Substitutions in a minibinder against ribosomal protein bL17

The target was large ribosomal subunit protein bL17 from Rhodospirillum rubrum.

Target sequence: MRHGMSGRKLNRTSSHRKAMFANMAASLLKHEQIKTTLPKAKDLRPIAEKLITLGKGGTLHDRRQAHAILRDDAVVAKLFAVLGPRYKDRQGGYSRILKAGFRYGDAAPMAVIELVDRDPAAKGLDSGPTAEANDDDSEE

Starting binder sequence: MEEMEERLADLMEELFDIQDRLEETGKEYKRNPTEENEERDERTYEENERTYAEYKRLKAEIRRREQ

All structures and binding outcomes described here were computed rather than measured.

Round 1 changed Met12 to Ser and Asp20 to Asn in the binder's first helix. Met12 had rested against the target's Ser15 and Ala19, while Asp20 only grazed its Lys18. The variant's predicted grip was far looser than that of the parent sequence, the best design so far, which was kept. No reliable bound structure emerged. Removing most of a nonpolar side chain was a plausible cause, though the lost charge at position 20 could have contributed.

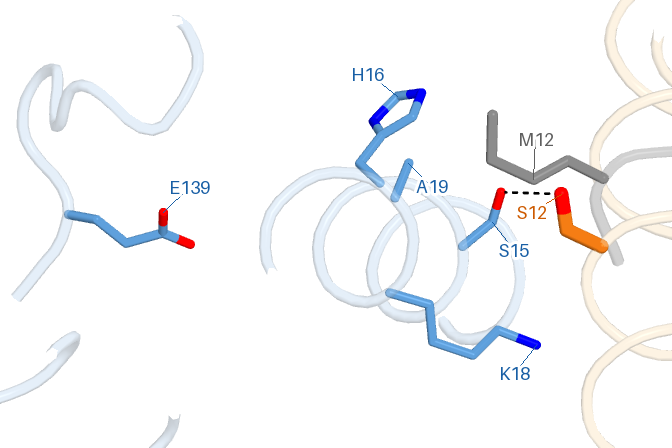
Met12 to Ser near the target's Ser15, His16, Lys18, Ala19 and Glu139, with the old side chain gray, the new one orange and target residues blue. Each close-up shows one of several predicted models, with close polar atoms joined by dashes; the description keeps to bonds found in a majority of the models.

In round 2 the binder was altered by Glu49 to Ser, replacing a second-helix residue that hydrogen-bonded to the target's His67. Its modelled grip loosened, and the substitution was dropped. Ser49 made no lasting contact, probably being too short to reach across. The binder's Glu42 also lost its salt bridge to the target's Arg64, and its Lys59 let go of Glu140.

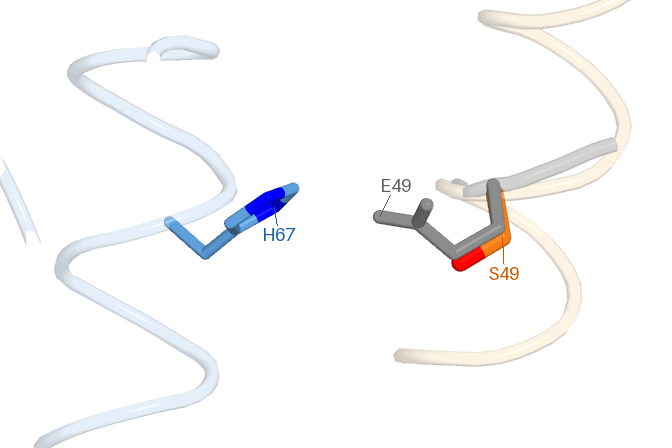
Glu49 to Ser, shown with the target's His67.

Round 3 changed Phe16 to His in the first helix, where the phenyl ring lay against the target's Ser15, Lys18 and Ala19. Predicted binding was judged worse, so Phe stayed. His16 still touched Ser15 and Lys18 and added a hydrogen bond to Ser15, but it lost Ala19, and the binder's Gln19 no longer packed against Ala68. The patch seemed to value a larger nonpolar ring above an extra hydrogen bond.

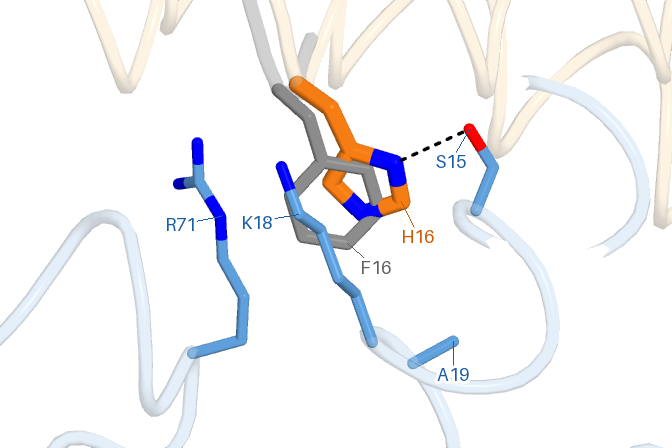
Phe16 to His among the target's Ser15, Lys18, Ala19 and Arg71.

Round 4 changed Lys30 to Pro, late in the first helix, where the lysine formed a salt bridge with the target's Asp62. The predicted affinity trailed the parent's by a wide margin, and the variant was discarded. It could not be placed on the target with confidence. Proline removes both the charge and a backbone hydrogen-bond donor, so a distorted helix may have mattered as much as the missing bridge.

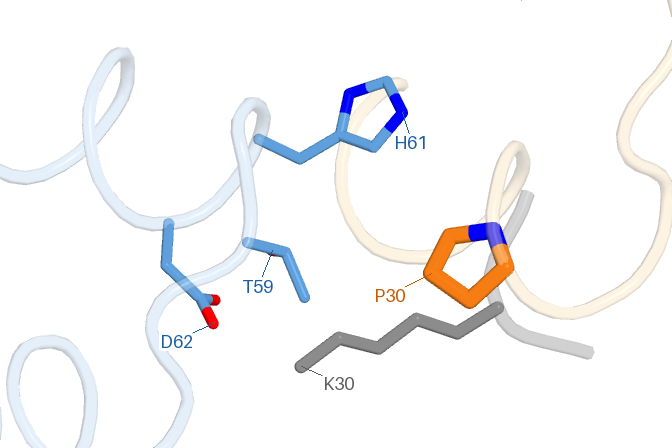
Lys30 to Pro beside the target's Thr59, His61 and Asp62.

Round 5 changed Met12 to Glu, at the binder's contact with Ser15 and Ala19 of the target. This variant's computed grip was looser, and the parent stood. Glu12 kept Ser15 but lost Ala19, and the links from the binder's Glu42 and Lys59 again disappeared. A carboxylate is costly to strip of water and probably made a poor partner for an alanine methyl group.

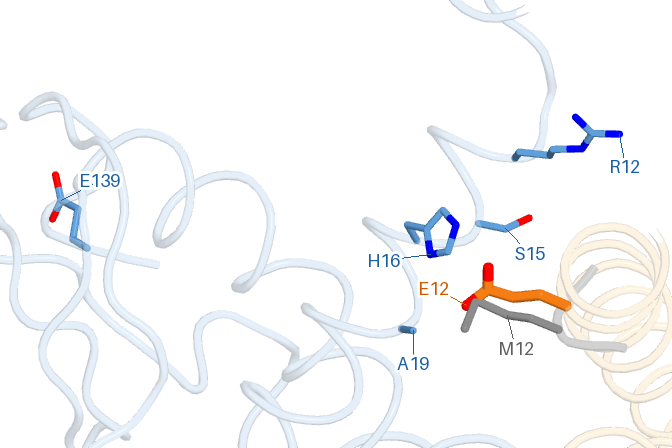
Met12 to Glu, with the target's Arg12, Ser15, His16, Ala19 and Glu139.

Round 6 altered the binder by Ala9 to Asp and Met12 to Leu. Ala9 had touched the target's Arg12, and Met12, a turn further along, its Ser15 and Ala19. The predicted grip tightened, and this became the parent sequence. Asp9 stayed against Arg12, formed a salt bridge with it and hydrogen-bonded to His16, while Leu12 covered Ser15, His16 and Ala19. The binder's Asp10 gave up its own bridge to Arg12, and Lys59 left Glu140, so that contact was evidently dispensable. An acid beside a basic patch and a nonpolar neighbor both made chemical sense, but their contributions could not be separated.

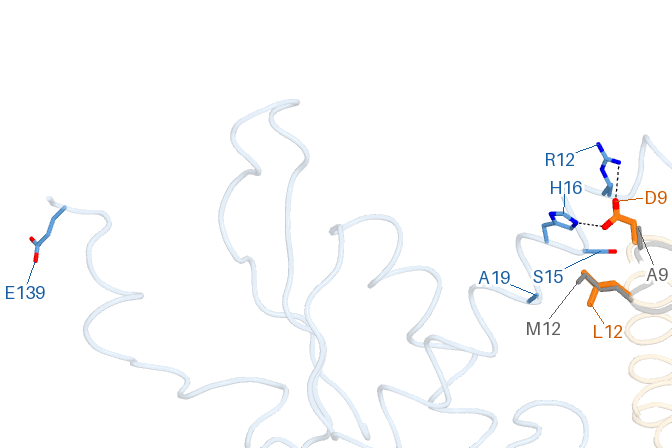
Ala9 to Asp and Met12 to Leu, with the target's Arg12, Ser15, His16, Ala19 and Glu139.

Round 7 changed Tyr45 to Asp and Glu49 to Gln in the second helix. Tyr45 had leaned on the target's Arg64 and hydrogen-bonded to His67; in this parent, Glu49 bonded to His67 and formed a salt bridge with Arg71. Modelled binding was judged far worse, and neither substitution was kept. No dependable complex was found. The pair removed an aromatic surface and a charge partner together, and either loss could have been responsible.

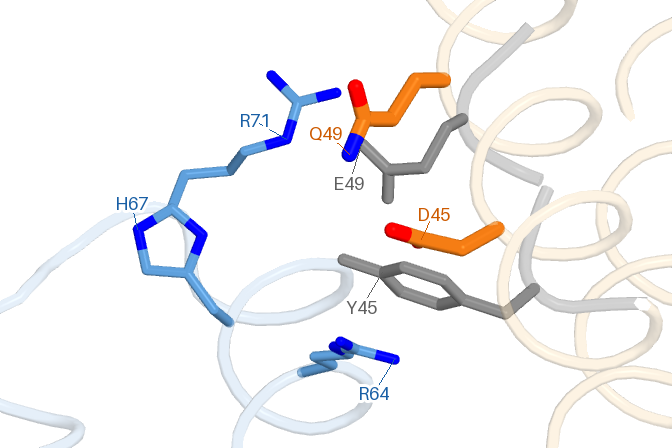
Tyr45 to Asp and Glu49 to Gln opposite the target's Arg64, His67 and Arg71.

Round 8 changed Glu42 to Gln, at a second-helix position that lay against the target's Arg64 in the parent model. The expected affinity about equalled the parent's, and Glu was retained. Gln42 packed against Arg64 just as Glu had, although the binder's Glu13 stopped packing against Asn11. With the side chain's shape preserved, its charge appeared to matter little.

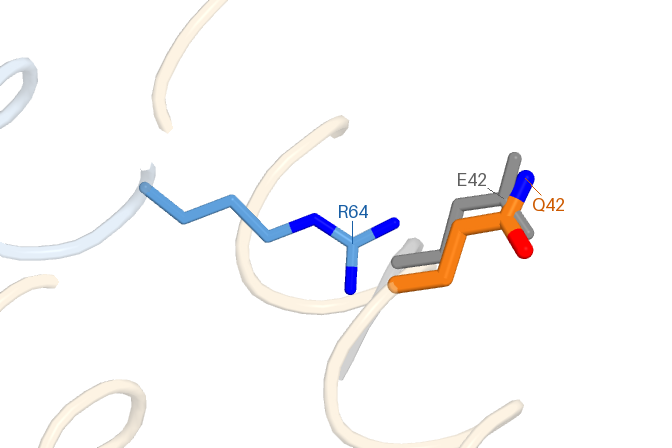
Glu42 to Gln next to the target's Arg64.

Round 9 changed Asn48 to His in the second helix, where the asparagine only brushed the target's Ala68 and Arg71. The variant's predicted grip was tighter, and it was carried forward. His48 settled against Ala68, while the binder's Glu49 lost its hydrogen bond to His67. The larger, flat side chain probably filled space that Asn had left open.

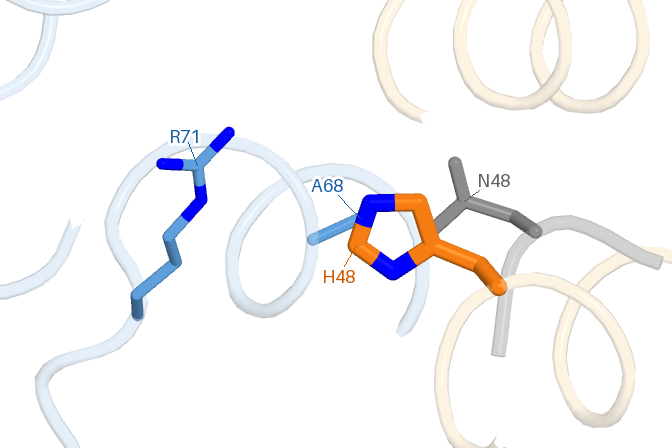
Asn48 to His, with the target's Ala68 and Arg71.

In round 10 the binder was altered by Glu13 to Leu and Asp41 to Glu. Glu13, in the first helix, had touched and hydrogen-bonded to the target's Asn11. Asp41, in the second, did the same with His61 and formed a salt bridge with Arg64. The computed grip loosened, and both were set aside. Leu13 lay against Asn11 and Ser15 without the hydrogen bond, whereas Glu41 reproduced the contacts of Asp. The missing bond was the visible suspect, but a cost from the longer acid could not be excluded.

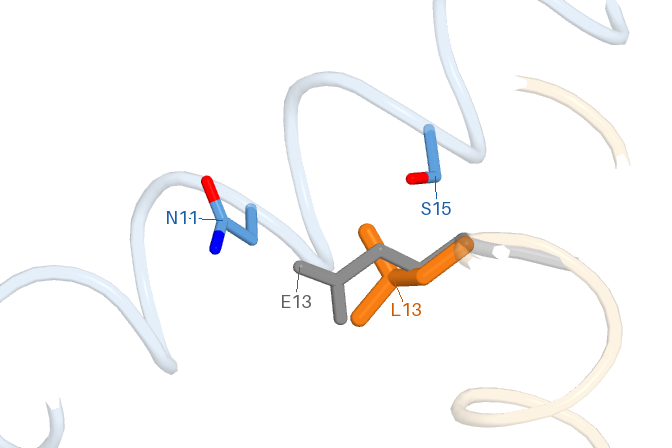
Glu13 to Leu near the target's Asn11 and Ser15.

Round 11 changed Asp9 to Tyr, replacing the acid that sat against the target's Arg12 and hydrogen-bonded to His16. Predicted binding was judged worse, so Asp remained. Tyr9 still touched Arg12 but made no bond to His16. This single substitution suggested that a compact, negatively charged hydrogen-bond acceptor suited the basic patch better than aromatic bulk did.

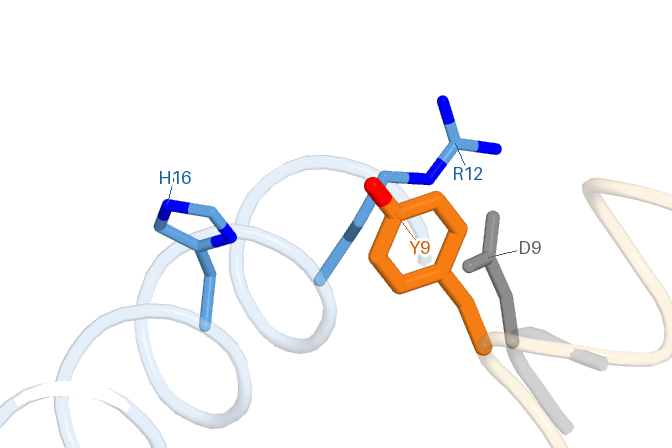
Asp9 to Tyr, with the target's Arg12 and His16.

Round 12 changed Tyr45 to Arg, this time testing on its own the binder ring that contacted the target's Arg64 and His67. The predicted affinity fell far short of the parent's, which was kept. The variant had no trustworthy docked position. Repulsion from Arg64 was possible, but since the variant carrying Asp here had also fared badly, loss of the tyrosine's flat face and hydroxyl was the simpler shared explanation.

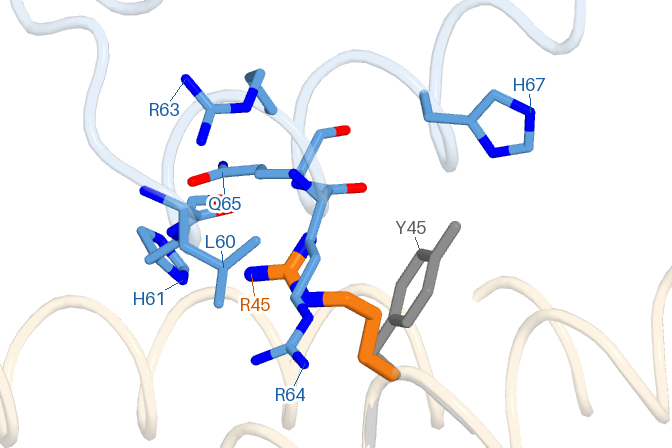
Tyr45 to Arg, laid onto the earlier design's pose, with the target's Leu60, His61, Arg63, Arg64, Gln65 and His67.

Round 13 changed His48 to Pro, where the binder's histidine rested on the target's Ala68. This variant's modelled grip was much looser, and it was not taken further. Pro48 left Ala68 and hardly reached Arg71. New packing of the binder's Leu22 against Arg64 and Tyr45 against His67 did not compensate. Besides giving up the ring's contact, a proline in mid-helix probably disturbed the backbone.

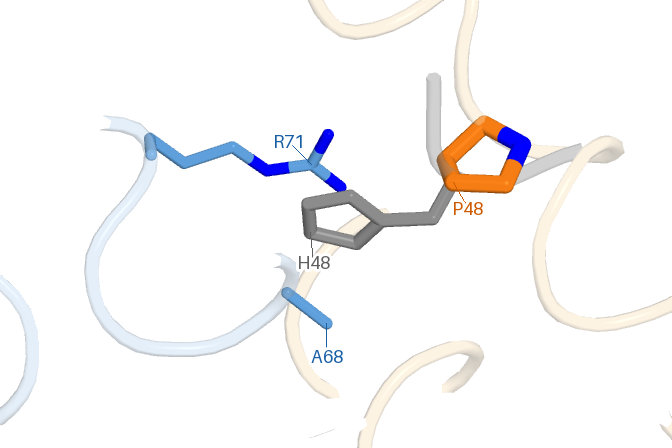
His48 to Pro, shown with the target's Ala68 and Arg71.

Round 14 altered the binder by Gln19 to Trp and Arg63 to Asn. Gln19, in the first helix, had nestled against the target's Ala68 and Ile69 and hydrogen-bonded to the backbone of Ala68; Arg63, near the binder's C terminus, had no persistent contact. The predicted grip loosened greatly, and the parent stood. No convincing bound arrangement was obtained. A bulky indole crowding the glutamine's site seemed the likelier cause, though the two substitutions were not tested apart.

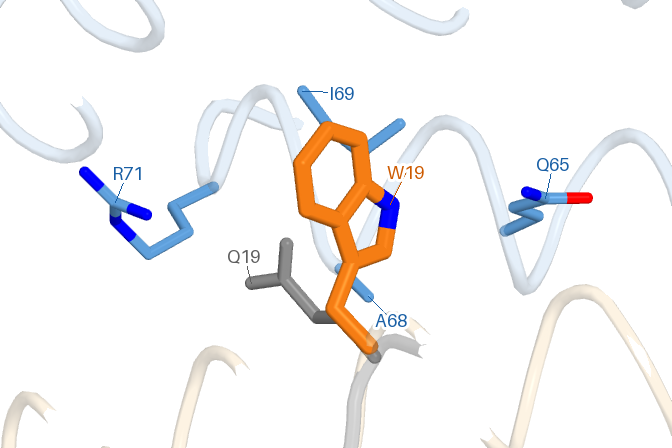
Gln19 to Trp among the target's Gln65, Ala68, Ile69 and Arg71.

Round 15 changed Leu12 to Met and Glu23 to Ser, both in the first helix. Leu12 had covered the target's Ser15, His16 and Ala19, while Glu23 formed a salt bridge with Lys50 and lay against Gln65. Computed binding was judged worse, and both were dropped. Met12 missed Ala19, Ser23 lost Lys50 and scarcely met Gln65, and the binder's Asp41 lost its bridge to Arg64. With contacts thinning at both positions, the round could not establish whether Leu itself was better than Met.

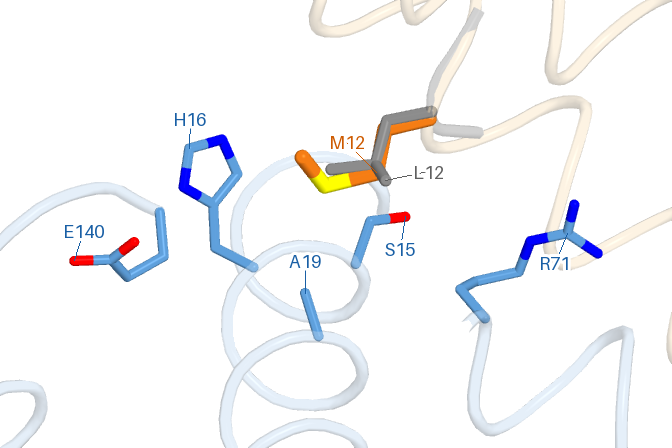
Leu12 to Met, with the target's Ser15, His16, Ala19, Arg71 and Glu140.

Round 16 changed Tyr55 to Arg in the second helix. The tyrosine had hydrogen-bonded to the backbone of the target's Glu140 in the starting design, but had no stable partner in the current parent. The predicted affinity exceeded the parent's, and the variant took its place. Arg55 formed a salt bridge with Glu139; elsewhere, the binder's Leu22 gained contact with Gln65 and its Asp41 lost the bridge to Arg64. A long, positive side chain probably suited the target's acidic C-terminal tail.

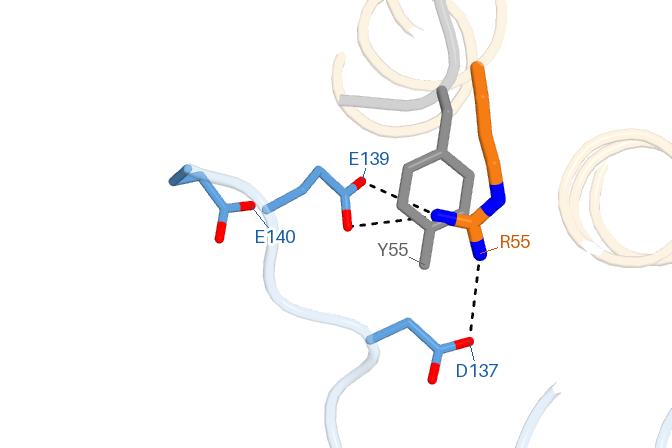
Tyr55 to Arg near the target's Asp137, Glu139 and Glu140.

Round 17 changed Asp9 to Gly and Arg55 to Ser. The binder's Asp9 had held the target's Arg12 by packing and a salt bridge, and His16 by a hydrogen bond, while Arg55 paired with Glu139. The variant's predicted grip was far looser, so the parent was retained. Gly9 made only glancing contact with Arg12, Ser55 found no regular partner, and the binder's Glu13 lost its hydrogen bond to Asn11. Losing both charge pairs was the likely reason, perhaps compounded by glycine's tendency to weaken a helix.

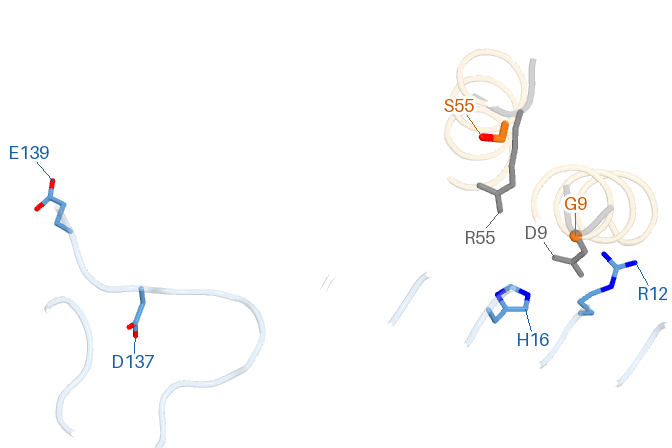
Asp9 to Gly and Arg55 to Ser, with the target's Arg12, His16, Asp137 and Glu139.

The best design overall came from round 16 and carried Ala9 to Asp, Met12 to Leu, Asn48 to His and Tyr55 to Arg. It was predicted to bind far better than the starting design, with a confidently modelled interface.

Final binder sequence: MEEMEERLDDLLEELFDIQDRLEETGKEYKRNPTEENEERDERTYEEHERTYAERKRLKAEIRRREQ

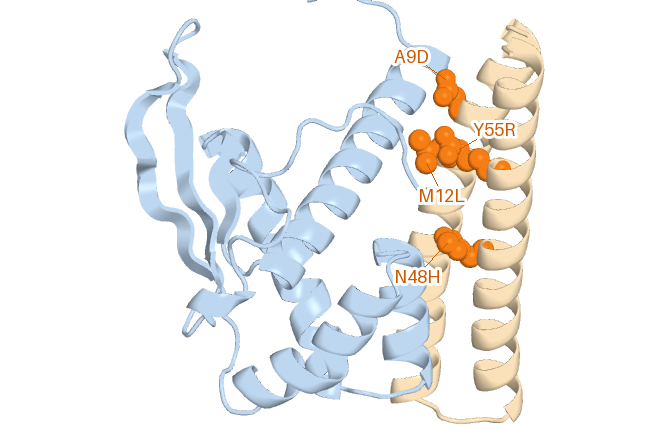
The whole final complex, with the target pale blue, the binder pale orange and the side chains that differ from the start as orange spheres.

Along the binder's first helix, the predictions favored acids facing the target's Arg8 and Arg12, with Asp9 the best supported and Glu6 and Asp10 also forming salt bridges. Beside them they favored nonpolar side chains, Leu12 and Phe16, over the target's surface from Ser15 to Ala19. Glu13 at Asn11, Gln19 at Ala68, Glu23 at Lys50 and Lys30 at Asp62 also seemed worth keeping, though each was tested only in a pair or with proline.

On the second helix, the predictions favored Tyr45 against the target's Arg64 and His67, a ring such as His48 on Ala68, a long acid at position 49 within reach of His67 or Arg71, and Arg55 toward Glu139. Position 42 accepted either Glu or Gln. They disfavored proline within the helices, charged replacements for Tyr45, polar residues at positions 12 and 16, aromatic bulk at position 9 and probably 19, and shortening the charged side chains that reached across to the target.